A binder at this site had to deal with a mixed surface, where helix, strand and loop bring hydrocarbon side chains close to polar groups that give up their water only at a price. The target was a DUF3805 domain-containing protein from a Planctomycetaceae bacterium, and the binder was a nanobody.

Target sequence: MPQTFEHAELKFLYPENWKIIEQQNDSAICQSVTLQNEGTILWSVYRYDGQMDTEELIGQAVRAIHTEYEDHEETANYQINVGDEELVGIRMFFNYLDFILCMTAVTIFKNDATYMFVIQAESREYDENEIIFQALATSLLNNA

Starting nanobody: EVQLVESGGGLVQAGGSLRLSCVASGIDTSLLFMAWYRQPPGNERDWVATIGEGFTKYADSVKGRFTVSRDNAKNTLYLQMNSLEPEDTATYYCWDVFYQIWGQGTLVTVSS

Co-folded model of the target and the binder:
């Protein structure tokens, strides 16, 4: 059975075998939740009231990676489609031990709120699970 | 009870075509995100194609030959397979993203 996250302004379906590992519901300016699968995926969504500077938000995600990991290999523009809407941001590859990790950060403005999705996983696992990332975003944005 | 049931498999000669169906019951079709996988005899299950809201994606080995589609009114996912090759011989399964469930599979055999 799929699970439902519903708190304040965020509502979405997620897979049965994924778990909530972190959430912030008490911030005046940002609500967030992070999910983890049984592998290497960390899937996060951040919701901000109103229209935010999306380049600054994506920059914060990039700086967090730079702070946490010393070796950064490449960054590229990235986009995904959810229905008729396009979410735009960046994709970043970096090394950790013997693994190549992939991080993406994309944003959209909808219904007076700014959403940022940040996804991190081992690169092959990332590619294998892209449809799940789109399904989660679709479920969330359909409820926005 | 949520179920996925594949059908349409069979024996076909190389170069031929088949259309597979996956009928979903007990699932809300408005958010249908599904995939086709296949398991060749004696091998692991390999990803074939994915369909979601506004996109489709295919494994390189089937691009241009296979087409995934859906009919939401019938709660059914399709896989149109053209220009079949013996290497396409496998049991084909459908899979649902949110329910994390598999169908029972339908066998496709492509003879040379």

All structures and effects came from computing and comparing predicted complexes, and none was measured. Each design changed the parent, meaning the best binder up to that point. Numbering is sequential along each chain and follows no antibody scheme.

Following Glu53His + Val97Ile, the nanobody was predicted to bind less tightly than the starting design. Val97 in CDR3 had rested against the target's helical Ile131 and Ile132, while Glu53 in CDR2 had no consistent partner. The extra methyl group may have crowded the helix, but the variant could not be placed reliably.

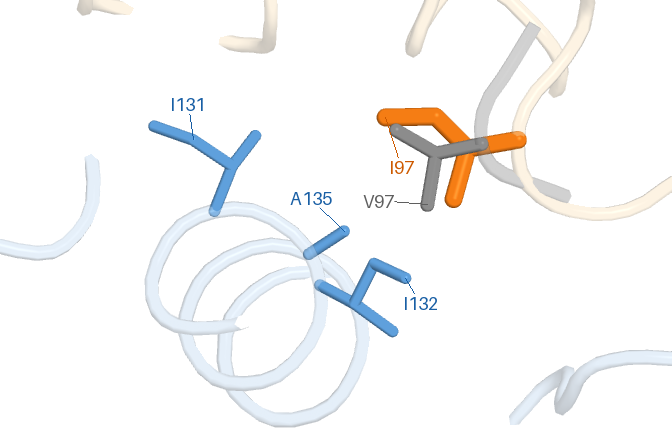
Val97Ile, with the old side chain in gray, the new one in orange, and target Ile131, Ile132 and Ala135 in blue. These views use one predicted model apiece and draw its polar contacts as dashes; some don't hold up in repeat predictions, and the text doesn't count them.

Against the same parent, Met34Gln + Lys57Ile + Gln100Tyr ranked lower for predicted binding. Only Gln100 had made a steady contact, with target Pro15. The modelled arrangement was too uncertain to show which change did the harm.

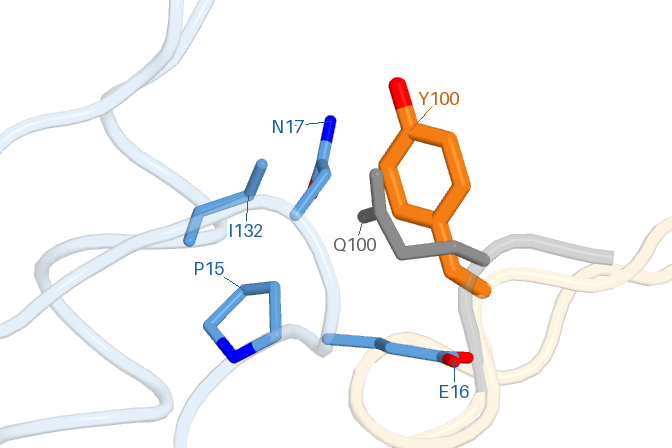
Gln100Tyr beside target Pro15, Glu16, Asn17 and Ile132.

Given Phe33Leu + Tyr99Trp, binding was expected to diminish. Phe33 in CDR1 had covered target Ile131, Ala135 and Thr138, and Tyr99 in CDR3 had leaned on target Pro2. Shrinking one side chain while enlarging the other perhaps spoiled the fit, though no dependable complex emerged.

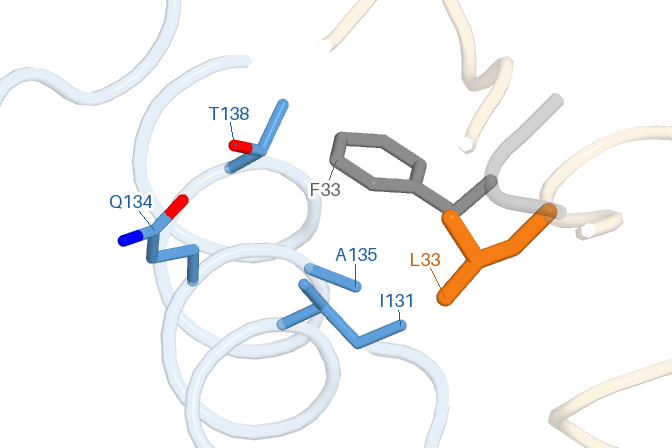
Phe33Leu with target Ile131, Gln134, Ala135 and Thr138.

The computed outcome of Lys57Gln was positive, and this design became the parent. The CDR2 lysine had found no lasting partner, whereas glutamine hydrogen-bonded to target Gln134, a natural pairing of amides that can each donate and accept. The binder's Phe33 also reached that glutamine, and its Tyr37 met target Ile131.

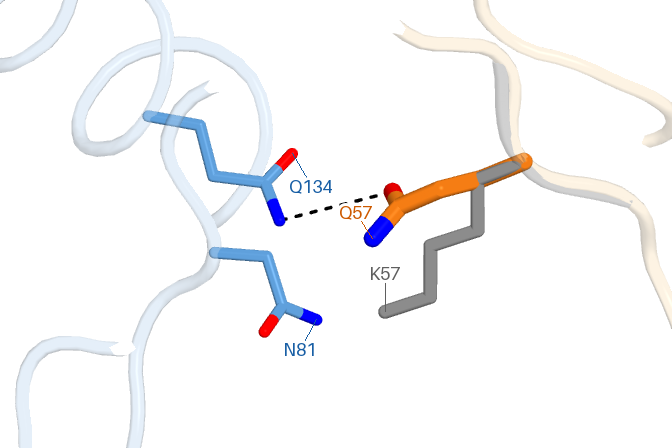
Lys57Gln near target Asn81 and Gln134, with the old binder superposed on the new pose.

Gln57Gly disfavored modelled binding. The hydrogen bond to target Gln134 went with the side chain, and Tyr37 left target Ile131, supporting the idea that the amide was useful beyond merely replacing a charge.

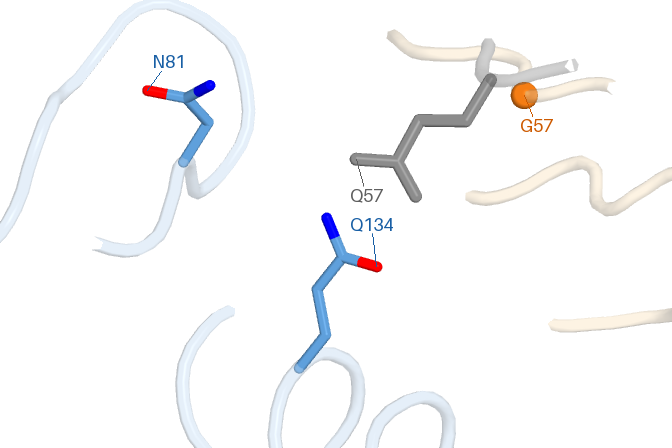
Gln57Gly near target Asn81 and Gln134.

With Gln57Thr + Phe98Arg, the parent remained by far the better predicted binder. Besides removing that amide, the design put a charge where the CDR3 phenylalanine had nestled among target Pro2, Leu13, Tyr14 and Ala135. Burying arginine there would probably be costly, although its position could not be established.

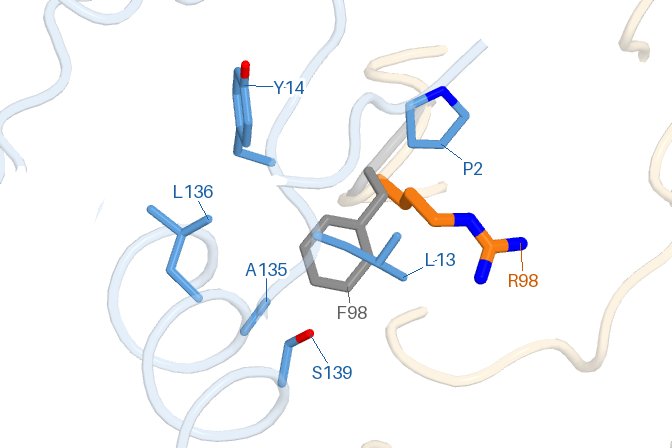
Phe98Arg superposed on the earlier pose, among target Pro2, Leu13, Tyr14 and Ala135.

After Phe33Tyr + Gln57Gly, the nanobody was predicted to bind far less tightly. Phe33 had lain along target Gln134, Ala135 and Thr138, and the variant found no convincing orientation. Gln57Gly alone had cost less, suggesting that tyrosine added a penalty in this background.

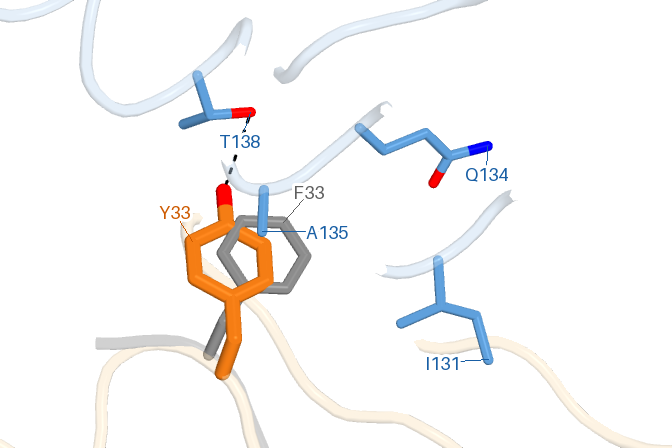
Phe33Tyr with target Ile131, Gln134, Ala135 and Thr138.

Phe55Asn + Tyr99Asp ranked above the parent for predicted binding and was carried forward. In CDR2, Phe55 had sat on target Gly83, and asparagine only grazed that neighbourhood. Asp99 exchanged the tyrosine's packing on target Met1 and Pro2 for a hydrogen bond to the Met1 backbone, while the binder's Asp28 and Ser30 met Met1 and Pro2, respectively. Small polar groups may have suited these loops better than rings did.

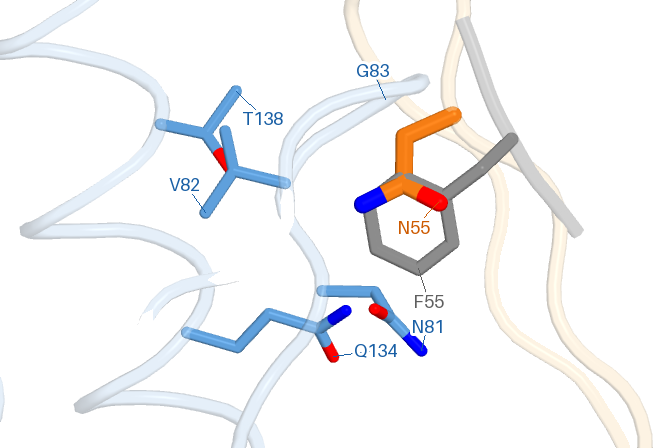
Phe55Asn near target Asn81, Val82, Gly83, Gln134 and Thr138.

Given Phe33Tyr + Gly52Ala, binding was expected to improve, and both changes were kept. Tyr33 retained target Ala135 and Thr138 and extended to Leu13 and Ser139. In CDR2, the new methyl of Ala52 touched target Thr138, and Glu53 reached target Asn142. The same tyrosine had earlier been part of a large loss, so either its value depended on its surroundings or the alanine outweighed it.

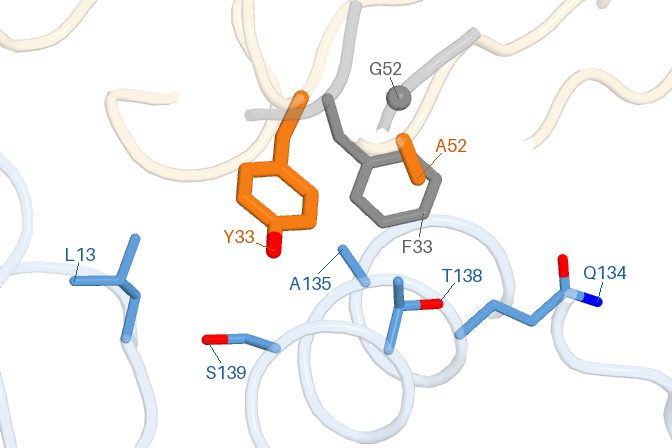
Phe33Tyr + Gly52Ala with target Leu13, Ala135, Thr138 and Ser139.

For Thr29Ala + Leu32Asp, the computed outcome was positive, giving a new parent. Neither CDR1 position engaged the target steadily before or after, so the contacts did not explain the gain.

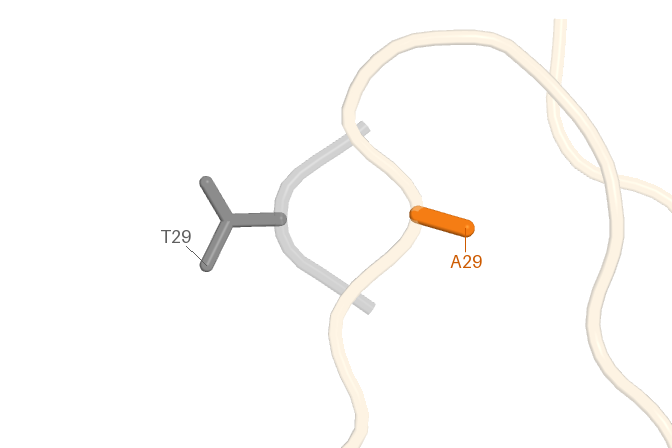
Thr29Ala, with the old binder superposed on the new pose and no target residue near enough to draw.

Asp28Gly + Thr50Phe + Thr56Ile favored modelled binding and was adopted. Thr50 in CDR2 had scarcely reached target Ile131, but phenylalanine spread across Ile131, Gln134 and Ala135. Gly28 largely let go of target Met1, and position 56 stayed unengaged. Covering more of the helix was the likeliest benefit, though the ring was never tested alone.

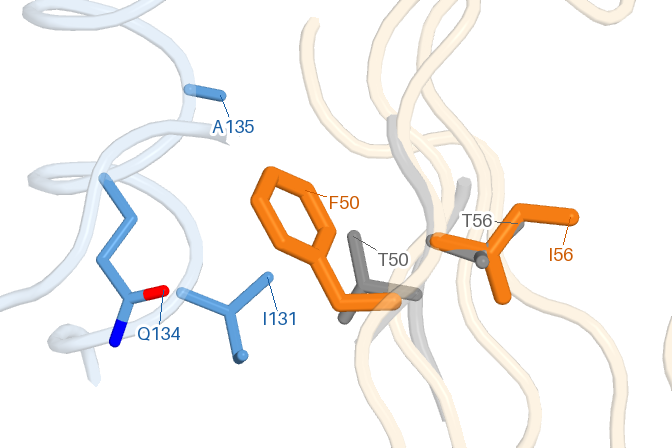
Thr50Phe + Thr56Ile with target Ile131, Gln134 and Ala135.

Phe50Tyr + Asn55Tyr + Phe98Tyr left the parent much the better predicted binder. All three positions kept their packing partners. Tyr50 even gained a hydrogen bond to the target backbone at Ala135, as did Tyr98 at Leu13 and Ala135. However, Tyr33 lost its contact with target Ser139, including a backbone hydrogen bond present in the parent. The new bonds may not have repaid the cost of stripping water from the hydroxyls.

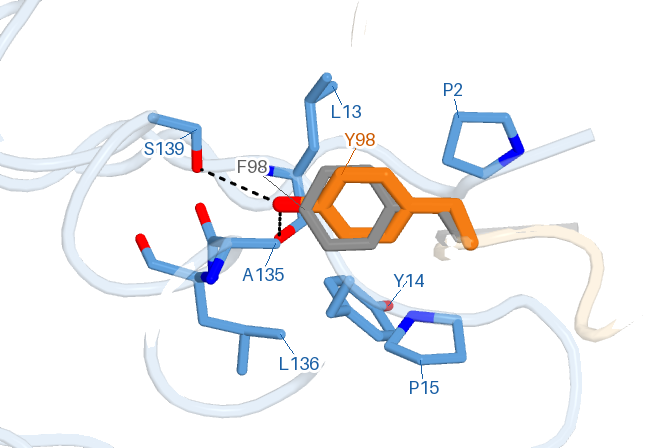
Phe98Tyr among target Pro2, Leu13, Tyr14, Pro15, Ala135 and Leu136.

Following Gly28Gln + Tyr33Trp + Glu53Arg, predicted binding was weaker. Gln28 settled against target Met1, and Trp33 kept the tyrosine's neighbours but lacked its bond to target Ser139. Arg53 gave up the glutamate's packing and hydrogen bond with target Asn142. Added bulk apparently did not make up for those polar links.

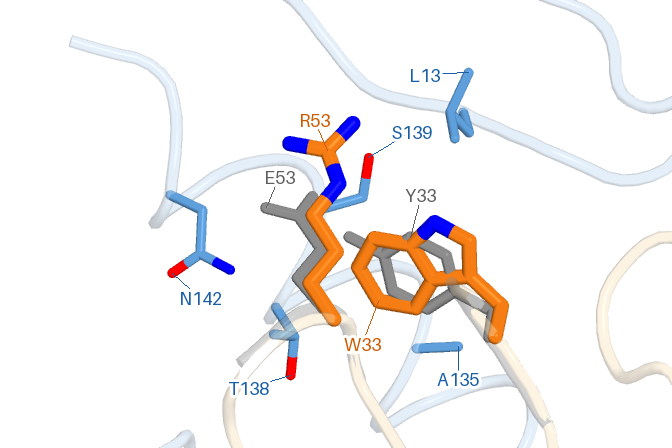
Tyr33Trp + Glu53Arg with target Leu13, Thr138, Ser139 and Asn142.

Val97Leu + Asp99Val ranked far below the parent for predicted binding. Leu97 still touched target Ile131 and Ile132, while Val99 traded the bond to target Met1 for packing on Pro2. Tyr33 and Phe50 lost some of their hold on the helix, and the binder's Glu44 came close to target Glu128. Disturbed packing and like-charge repulsion could both have contributed.

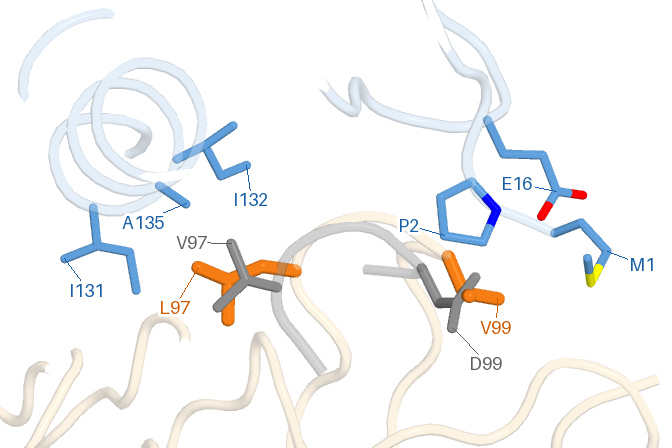
Val97Leu + Asp99Val with target Met1, Pro2, Ile131 and Ile132.

Given Tyr33Phe + Phe98Gly, binding was expected to fall sharply. Phe98 had filled the space lined by target Pro2, Leu13, Tyr14, Pro15, Ala135 and Leu136, whereas glycine offered only a backbone hydrogen bond to target Glu16. The binder shifted, and Phe33 took over much of the vacancy while CDR2 lost target Asn142 and Gly83. Filling the hole from another loop seemed a poor substitute.

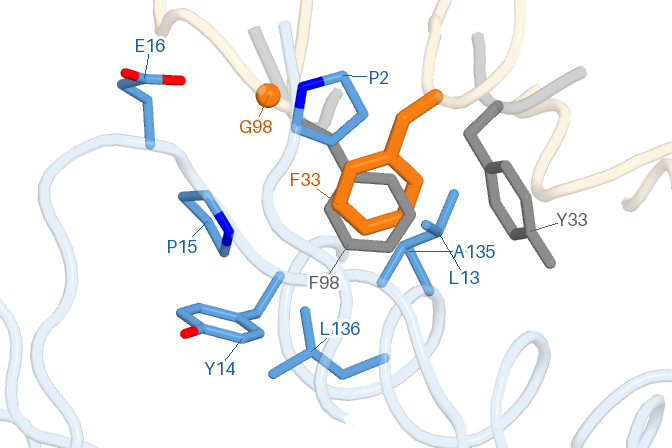
Tyr33Phe + Phe98Gly with target Pro2, Leu13, Tyr14, Glu16 and Leu136.

The computed outcome of Phe98Gln was strongly negative. No trustworthy placement resulted, but this single change isolated the importance of the phenylalanine. A flexible polar amide presumably could not replace a flat ring among the target's prolines and leucines.

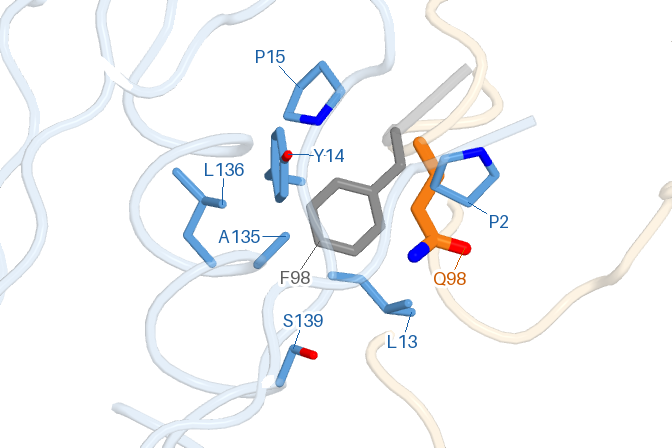
Phe98Gln superposed on the earlier pose, among target Pro2, Leu13, Pro15 and Leu136.

Phe50Arg + Phe98Leu heavily disfavored modelled binding. Arg50 kept target Ile131 and hydrogen-bonded to Gln134, but lost Ala135. Leu98 held target Pro2, Leu13 and Pro15 without reaching Tyr14, Ala135 or Leu136. Leucine looked too small to bridge strand and helix, though the arginine may have shared the blame.

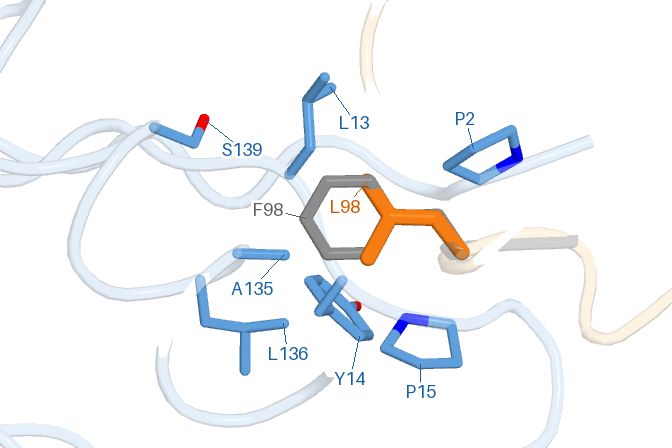
Phe98Leu among target Pro2, Leu13, Tyr14, Pro15, Ala135 and Leu136.

With Tyr33Thr + Ala52Lys, the parent was the better predicted binder by a wide margin. Thr33 merely brushed target Ala135, abandoning the tyrosine's other partners. Lys52 lay along target Thr138 and Ser139, but its CDR2 neighbours lost target Asn142 and Gly83, as if the long side chain had propped the loop away.

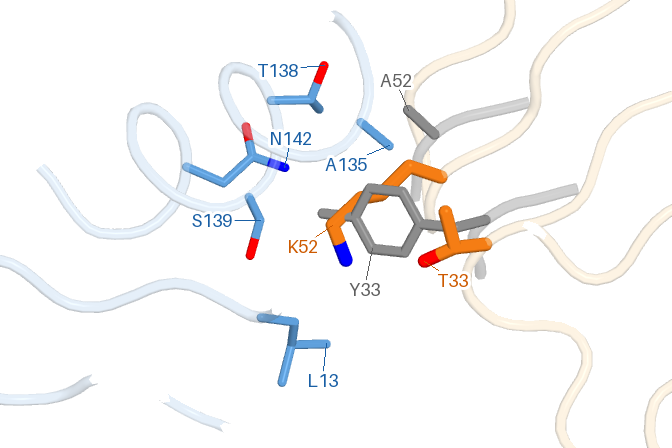
Tyr33Thr + Ala52Lys with target Leu13, Ala135, Thr138, Ser139 and Asn142.

The best design overall carried Asp28Gly + Thr29Ala + Leu32Asp + Phe33Tyr + Thr50Phe + Gly52Ala + Phe55Asn + Thr56Ile + Lys57Gln + Tyr99Asp. It ranked far above the start for predicted binding, with a confidently modelled interface.

Its sequence: EVQLVESGGGLVQAGGSLRLSCVASGIGASLDYMAWYRQPPGNERDWVAFIAEGNIQYADSVKGRFTVSRDNAKNTLYLQMNSLEPEDTATYYCWDVFDQIWGQGTLVTVSS

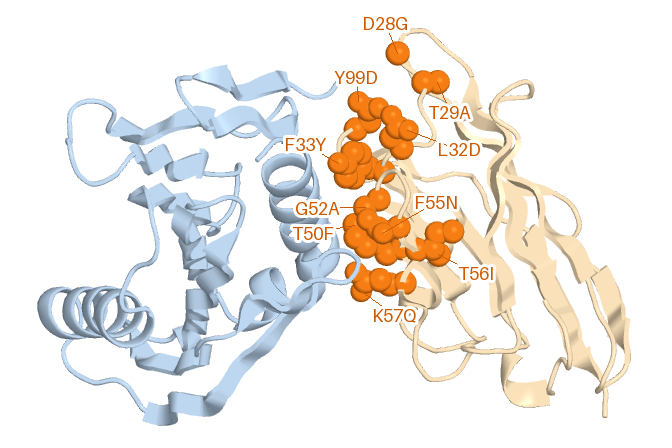
The whole final complex, with the target in pale blue, the binder in pale orange and side chains that differ from the start as orange spheres.

The predictions favored a hydrophobic centre built around binder Phe98, lodged between the target's Leu13 and Tyr14 on one side and Ala135 and Leu136 on the other. Every design that replaced it fared far worse. Beside it, the binder's Trp47, Phe50, Trp95 and Val97 together covered the target helix around Ile131 and Ile132, while Tyr33 and the small Ala52 continued the cover toward target Thr138 and Ser139.

Around that centre, the preference was for polar side chains with hydrogen-bond partners: Glu53 with target Asn142, Gln57 with the target backbone at Asn81 in the final complex, Asp99 with the backbone of target Met1, and Gln100 with target Asn17. The predictions argued against shrinking binder position 98 or making it polar, adding hydroxyls or charge to the central phenylalanines, removing the ring at 33, and placing long basic residues at 52 or 53. Most of those warnings came from combined changes, and the firmest single-position evidence was for phenylalanine at 98 and glutamine at 57.